Engineer: A methionine at the very tip of the target chain marks this site on a minor capsid protein from Bacillaceae.

The target is: MVKPIPKNLLIHTVTHEPYEEGGGWDEPESSEPVTIERVLVQPASALRRNSNADRIEAENVLFVDRANSSAFPDIKAKDTVKFDGKSHEVHKVNKQYAFGPKPHHIEVELV

The starting nanobody is: EVQLVESGGGLVQAGGSLRLSCVASGITIEDKILAWYRQPPGNERDWVATIIDDLNLYADSVKGRFTVSRDNAKNTLYLQMNSLEPEDTATYYCWDFFEDIWGQGTLVTVSS

Folding the sequences together gives this model.
């Protein structure tokens, strides 16, 4: 997909909470929760093709668009995404590129 | 191979109705995000309608006149167009979000 995900599809809002591996005497990581407006959350079944080779081991997939979503944080595995009052763990992040070195959008597998 | 094939276009008088079809092959449409776009002569493609989950979304210019639907048994997306106006004249395309695939288009001409 070369063009941004159309805004009319980006009907959801989530909160991204970075995973913190531990505490200590050191300064905590400066990762704050981020509310991301204009995203899309879909059931994983909607992304499966007619082939068994395309398997997704998640309940939902979150789409975040670099151009049209309100934020484009560096979401990583083990982070938490809150959606519709429920917390989901990020299982895998698939970065989708067009022509540049930065992702066009990301597809975030949530469990 | 995933393909989308639109049909049902033609010449219709203002105030008339027309139903467009978009037949999919290579995918099942049941859970898919699908949309109708149109390209008026000499203009860019404009969004018309989207079917996503159990929601139907419409551009303001067609809301109340157009209805998007799908028939999973026929693997077909429909666009029912009522109260057609000359400004609805365009080539109509269906689009699949996940595959980023367009059909070839079907021409709708609305005469005054």
């Amino acid at each position: 997909m070369v063009k941004p995900i159309p805004k009319n599809l980006l009907i959801h809002t989530v909160t991204h909470e970075p995973y913190e591996e531990g505490g200590g005497w050191d300064e905590p990581e400066s990762s704050e929760p981020v509310t991301i407006e204009r995203v899309l959350v879909q059931p994983a079944s909607a992304l499966r093709r007619n082939s068994n080779a395309d398997r997704i081991e998640a309940e939902n997939v979150l789409f975040v668009d670099r151009a049209n979503s309100s934020a484009f944080p560096d979401i990583k595995a083990k982070d938490t995404v809150k959606f519709d009052g429920k917390s989901h763990e990020v299982h895998k992040v698939n970065k989708q590129y067009a022509f540049g070195p930065k992702p066009h959008h990301i597809e975030v597998e949530l469990v | 191979e995933v393909q989308l094939v639109e049909s049902g276009g033609g010449l219709v008088q203002a105030g008339g109705s027309l139903r467009l079809s978009c037949v999919a092959s290579g995918i099942t449409i049941e859970d898919k995000i699908l949309a109708w776009y149109r390209q008026p002569p000499g203009n860019e493609r404009d969004w018309v309608a989207t079917i996503i989950d159990d929601l139907n979304l419409y551009a303001d210019s067609v809301k109340g006149r157009f209805t998007v639907s799908r028939d999973n048994a026929k693997n077909t997306l429909y666009l029912q167009m009522n109260s057609l106006e000359p400004e609805d004249t365009a080539t109509y395309y269906c689009w699949d979000f996940f595959e980023d695939i367009w059909g070839q288009g079907t021409l709708v001409t609305v005469s005054s």

Analyst: All structures and binding changes here are computed, not measured. Numbering runs sequentially along each chain, without an antibody scheme, and every swap is in the nanobody.

Engineer: In CDR1, Ile33 rests against the target's Leu9 and Gln42. Does isoleucine 33 to methionine weaken binding?

Analyst: Yes, it is predicted to, and no reliable bound arrangement emerges. A longer, more flexible side chain may fit poorly here.

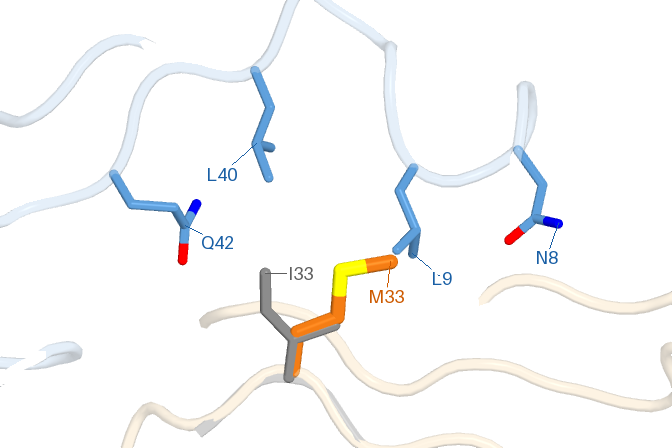
Isoleucine 33 to methionine, overlaid on the earlier pose, with the old side chain gray, the new one orange, and target Asn8, Leu9, Leu40 and Gln42 blue. Here and below, any dashes link polar atoms that lie close in one sampled model; the text counts only contacts that most of the models share.

Engineer: Beside those same residues, would isoleucine 33 to aspartate make binding weaker or stronger?

Analyst: Weaker, the prediction says, with no clear placement. Burying a charge against target Leu9 is probably costly.

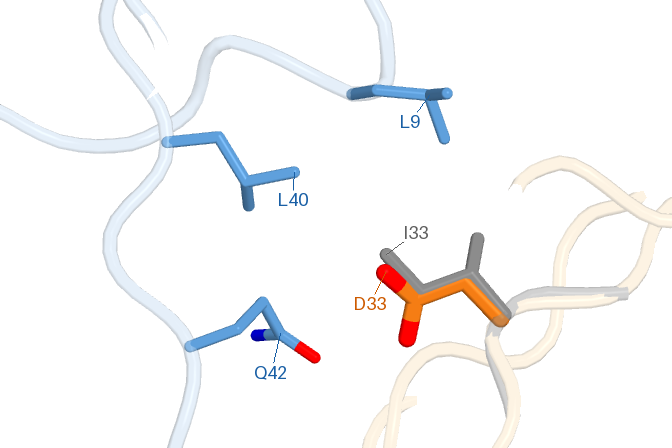
Isoleucine 33 to aspartate, overlaid near target Leu9, Leu40 and Gln42.

Engineer: Asp53 hydrogen-bonds to target Gln42, and Asp100 touches target Met1. Is aspartate 53 to lysine with aspartate 100 to asparagine predicted to bind better?

Analyst: No, worse, and its contacts are uncertain. Losing either acid could matter, as could the added positive charge.

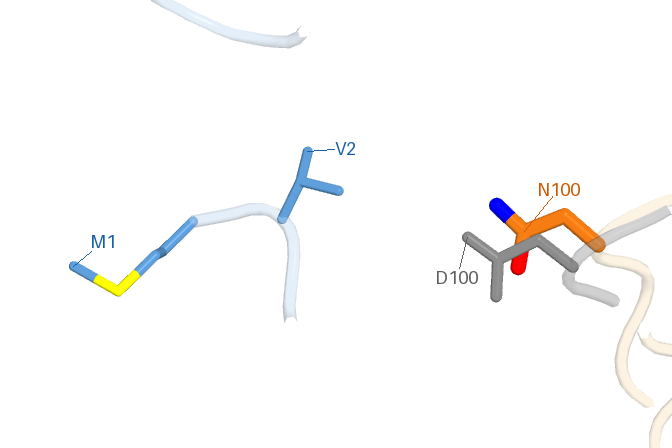
Aspartate 100 to asparagine, near target Met1 and Val2.

Engineer: Leu57 grazes target Asn8 and Ile11. Does leucine 57 to valine, with aspartate 53 to threonine at the Gln42 contact, weaken binding?

Analyst: Yes, as modelled, leaving the complex unresolved. Threonine may be a poorer partner for Gln42, but neither swap is isolated.

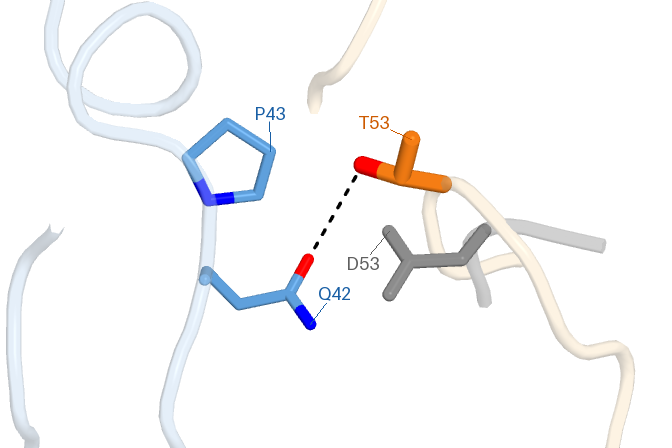
Aspartate 53 to threonine, near target Gln42 and Pro43.

Engineer: Gly26 hydrogen-bonds through its backbone to target Asn50. Would glycine 26 to tyrosine, plus aspartate 53 to phenylalanine beside Gln42, bind weaker or stronger?

Analyst: Weaker is expected, with no dependable pose. Phenylalanine cannot keep aspartate's hydrogen bond, and tyrosine might restrict the backbone.

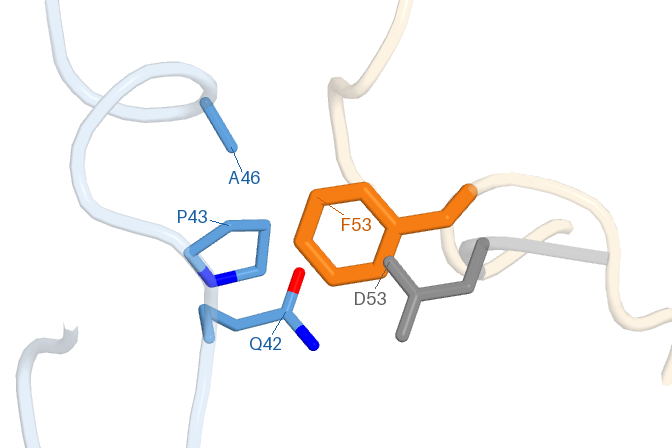
Aspartate 53 to phenylalanine, overlaid near target Gln42, Pro43 and Ala46.

Engineer: In CDR3, Phe97 nestles among target Met1, Ile5, Leu9, Leu40 and Phe63. Is phenylalanine 97 to alanine, with leucine 57 to tyrosine near Asn8 and Ile11, the better binder?

Analyst: No, it is predicted worse and finds no convincing fit. Alanine probably leaves that hydrophobic pocket empty, though tyrosine may contribute.

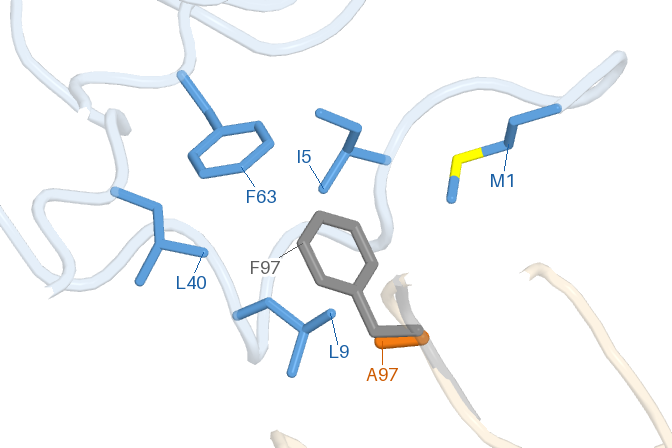
Phenylalanine 97 to alanine, overlaid near target Met1, Ile5, Leu9, Leu40 and Phe63.

Engineer: Leu55 brushes target Ile11. Does leucine 55 to isoleucine, with aspartate 100 to threonine at the Met1 contact, weaken binding?

Analyst: Yes, predicted binding drops. With the placement uncertain, the contacts don't explain why.

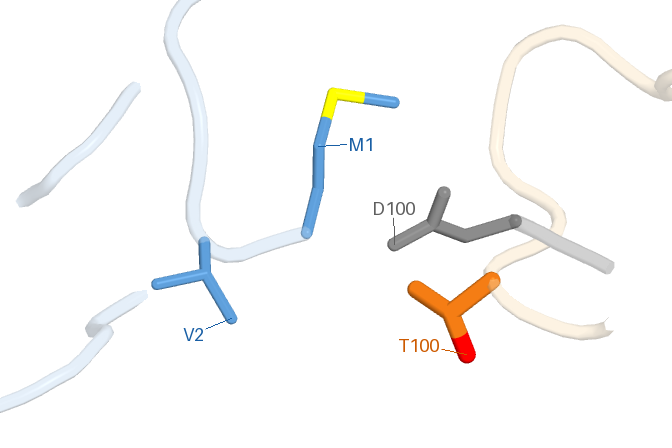
Aspartate 100 to threonine, overlaid near target Met1 and Val2.

Engineer: Asp31 leans on target Ala46. Would aspartate 31 to glutamate, with leucine 57 to phenylalanine by Asn8 and Ile11, bind weaker or stronger?

Analyst: Weaker in the prediction, without a settled orientation. Both side chains grow, so crowding is possible.

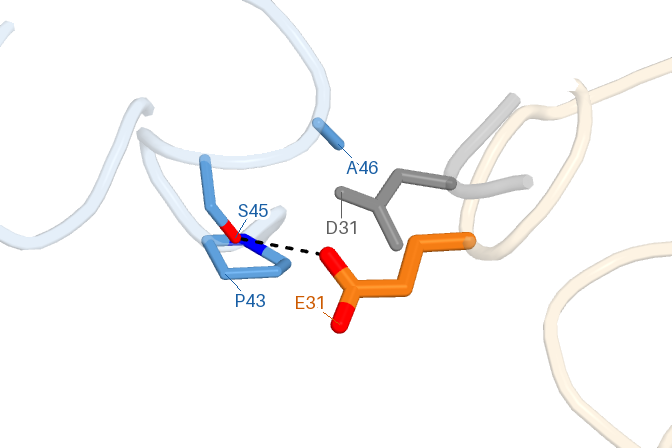
Aspartate 31 to glutamate, near target Pro43, Ser45 and Ala46.

Engineer: Ile52 skims target Leu9, Ile11, Leu40 and Gln42. Is isoleucine 52 to serine, with leucine 57 to isoleucine at its light contact, predicted better?

Analyst: No, worse, and the binding geometry is unclear. Serine may remove useful hydrophobic cover, although either swap could be responsible.

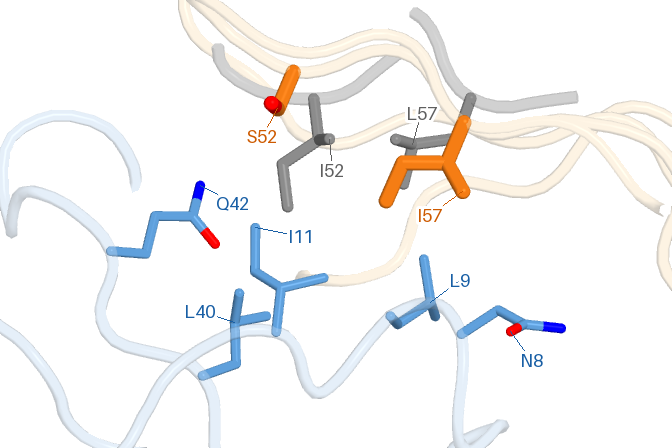
Isoleucine 52 to serine and leucine 57 to isoleucine, near target Asn8, Leu9, Ile11, Leu40 and Gln42.

Engineer: Does leucine 55 to glutamine alone, at the glancing contact with target Ile11, weaken binding?

Analyst: Yes, computed binding weakens, with no trustworthy pose. Even this marginal position may prefer leucine's shape and oiliness.

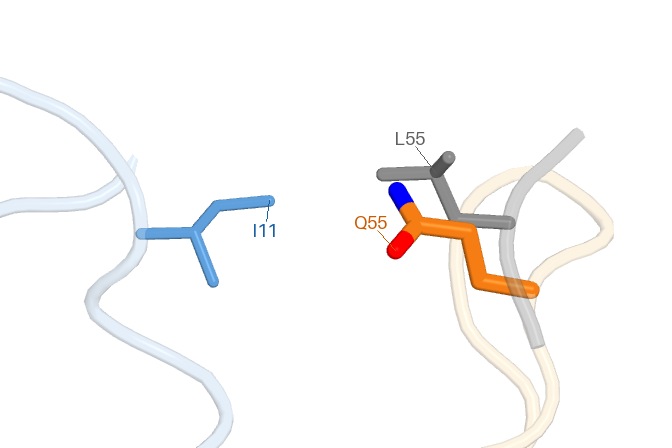
Leucine 55 to glutamine, near target Ile11.

Engineer: The running best is still the starting design, with Ile33 against target Leu9 and Gln42. Would isoleucine 33 to leucine bind weaker or stronger?

Analyst: Weaker, as modelled, and it cannot be placed reliably. Leucine matches isoleucine in size, so where the side chain branches probably matters.

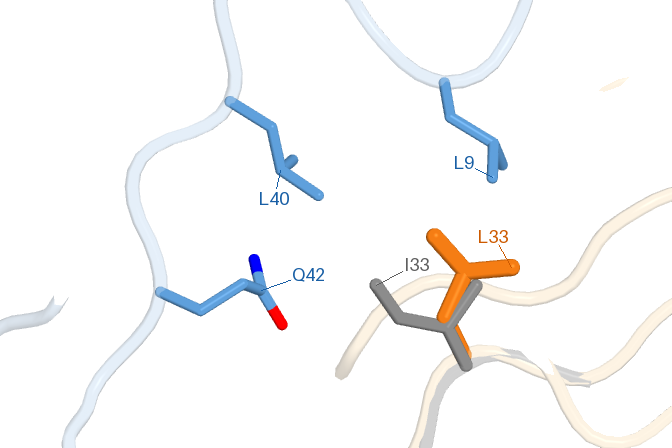
Isoleucine 33 to leucine, overlaid near target Leu9, Leu40 and Gln42.

Engineer: At that same contact, is isoleucine 33 to valine predicted to be the better binder?

Analyst: Yes, predicted better, and this mutant becomes the running best. Val33 keeps target Leu9 and lets go of Gln42. Since methionine, aspartate and leucine all fare worse, the position seems to favor a compact hydrophobic side chain branched next to the backbone.

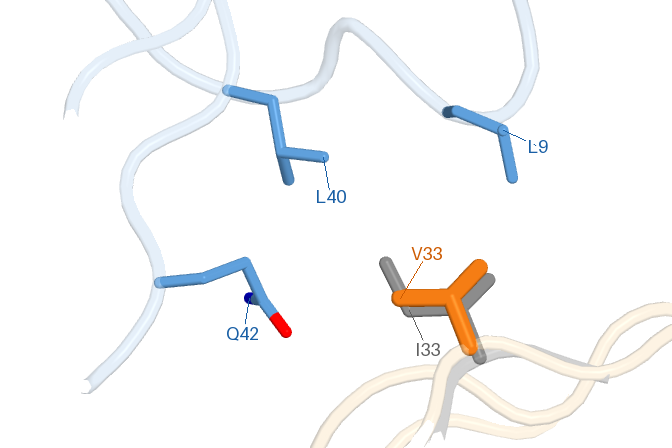
Isoleucine 33 to valine, near target Leu9, Leu40 and Gln42.

Engineer: Lys32 now touches target Ala46 and hydrogen-bonds to Arg48's backbone, while Phe98 lies against target Gln42, Ala46, Leu47 and Phe63. Does lysine 32 to arginine with phenylalanine 98 to tyrosine weaken binding?

Analyst: No, it strengthens predicted binding, and both swaps stay. Arg32 still touches Ala46 and hydrogen-bonds to the backbones of both Ala46 and Arg48. Tyr98 retains Leu47 and Phe63.

Elsewhere, the nanobody's Gly26 backbone and Thr28 gain hydrogen bonds to target Asn50, Asp31 regains target Ala46, and Thr50 loses its bond to target Asn8. CDR1 may be better seated, but neither swap earns the credit alone.

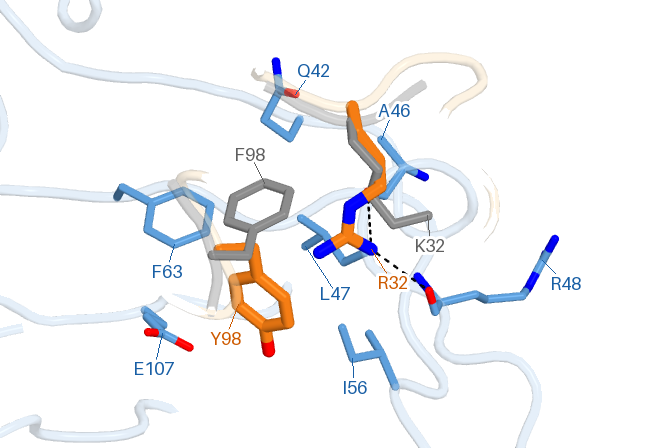
Phenylalanine 98 to tyrosine and lysine 32 to arginine, near target Gln42, Ala46, Leu47, Arg48 and Phe63.

Engineer: Asp53 now hydrogen-bonds to target His12 and Gln42, and Glu99 lies against target Arg49, forming a salt bridge. Would aspartate 53 to glutamate with glutamate 99 to leucine bind weaker than the running best, or stronger?

Analyst: Stronger, by prediction, so both carry forward. Glu53 bonds to Gln42, while Leu99 only grazes Arg49. The contacts don't explain the gain, since the salt bridge and the His12 bond both disappear.

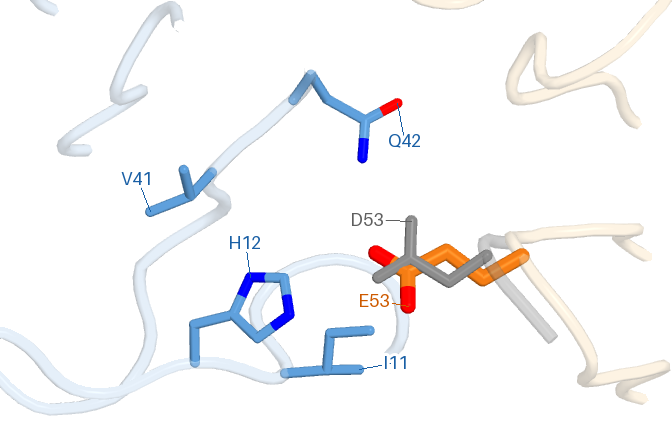
Aspartate 53 to glutamate, near target Ile11, His12, Val41 and Gln42.

Engineer: Leu34 makes no lasting contact with the target. Is leucine 34 to valine predicted to bind better?

Analyst: Yes, and it joins the running best. Val34 has no lasting contact either, so the effect may be indirect, perhaps through the positioning of CDR1.

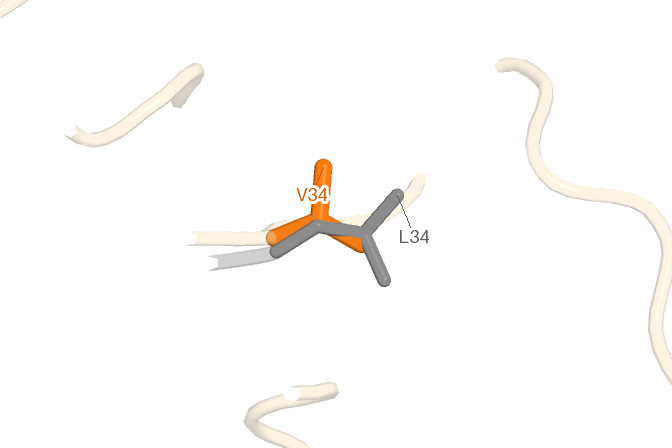
Leucine 34 to valine, with no target residue close enough to draw.

Engineer: Trp95 presses against target Met1, Pro6 and Leu9. Does tryptophan 95 to isoleucine weaken binding?

Analyst: Yes, the predicted loss is large, no credible pose remains, and tryptophan stays. Isoleucine probably cannot span the surface that the broad ring covers.

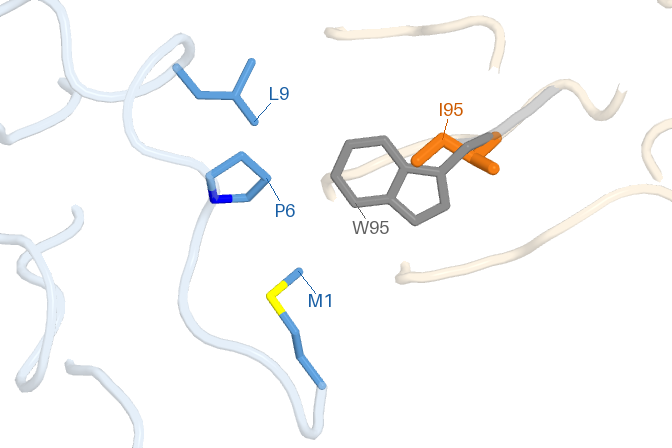
Tryptophan 95 to isoleucine, overlaid near target Met1, Pro6 and Leu9.

Engineer: Which design is best overall?

Analyst: The one carrying Arg32, Val33, Val34, Glu53, Tyr98 and Leu99. It is predicted to bind far better than the start, with a confidently modelled interface.

Its sequence is: EVQLVESGGGLVQAGGSLRLSCVASGITIEDRVVAWYRQPPGNERDWVATIIEDLNLYADSVKGRFTVSRDNAKNTLYLQMNSLEPEDTATYYCWDFYLDIWGQGTLVTVSS

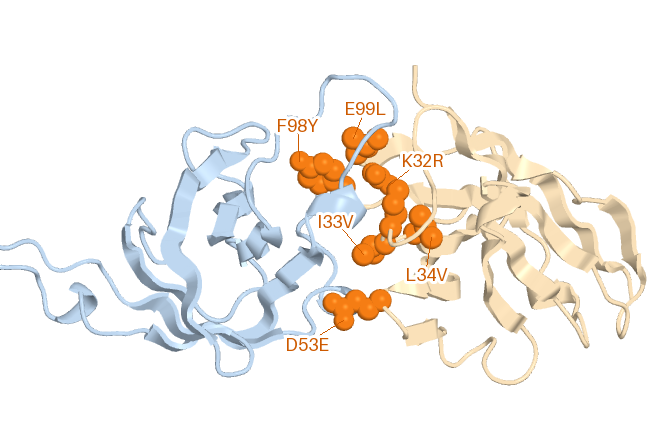
The whole final complex, with the target pale blue, the binder pale orange, and side chains that differ from the start as orange spheres.

Engineer: What does this target want from a binder?

Analyst: The predictions favor large aromatics on its hydrophobic patch: Trp95 over target Met1, Pro6 and Leu9, Phe97 reaching toward Leu40 and Phe63, and Tyr98 against Leu47 and Phe63. They also favor small, branched Val33 beside target Leu9, with valine next door at 34.

Around that core, the favored design has Glu53 hydrogen-bonding to target His12 and Gln42, Arg32 to the backbone of target Arg48, and Gly26 and Thr28 to target Asn50. Leu99 rests against target Arg49, so a salt bridge there looks dispensable.

The predictions argue against methionine, leucine or aspartate at 33, glutamine at 55, and especially isoleucine at 95. Shrinking Phe97, dropping the acid at 53 or 100, and replacing Ile52 or Leu57 also look unfavorable, though that evidence comes only from paired swaps.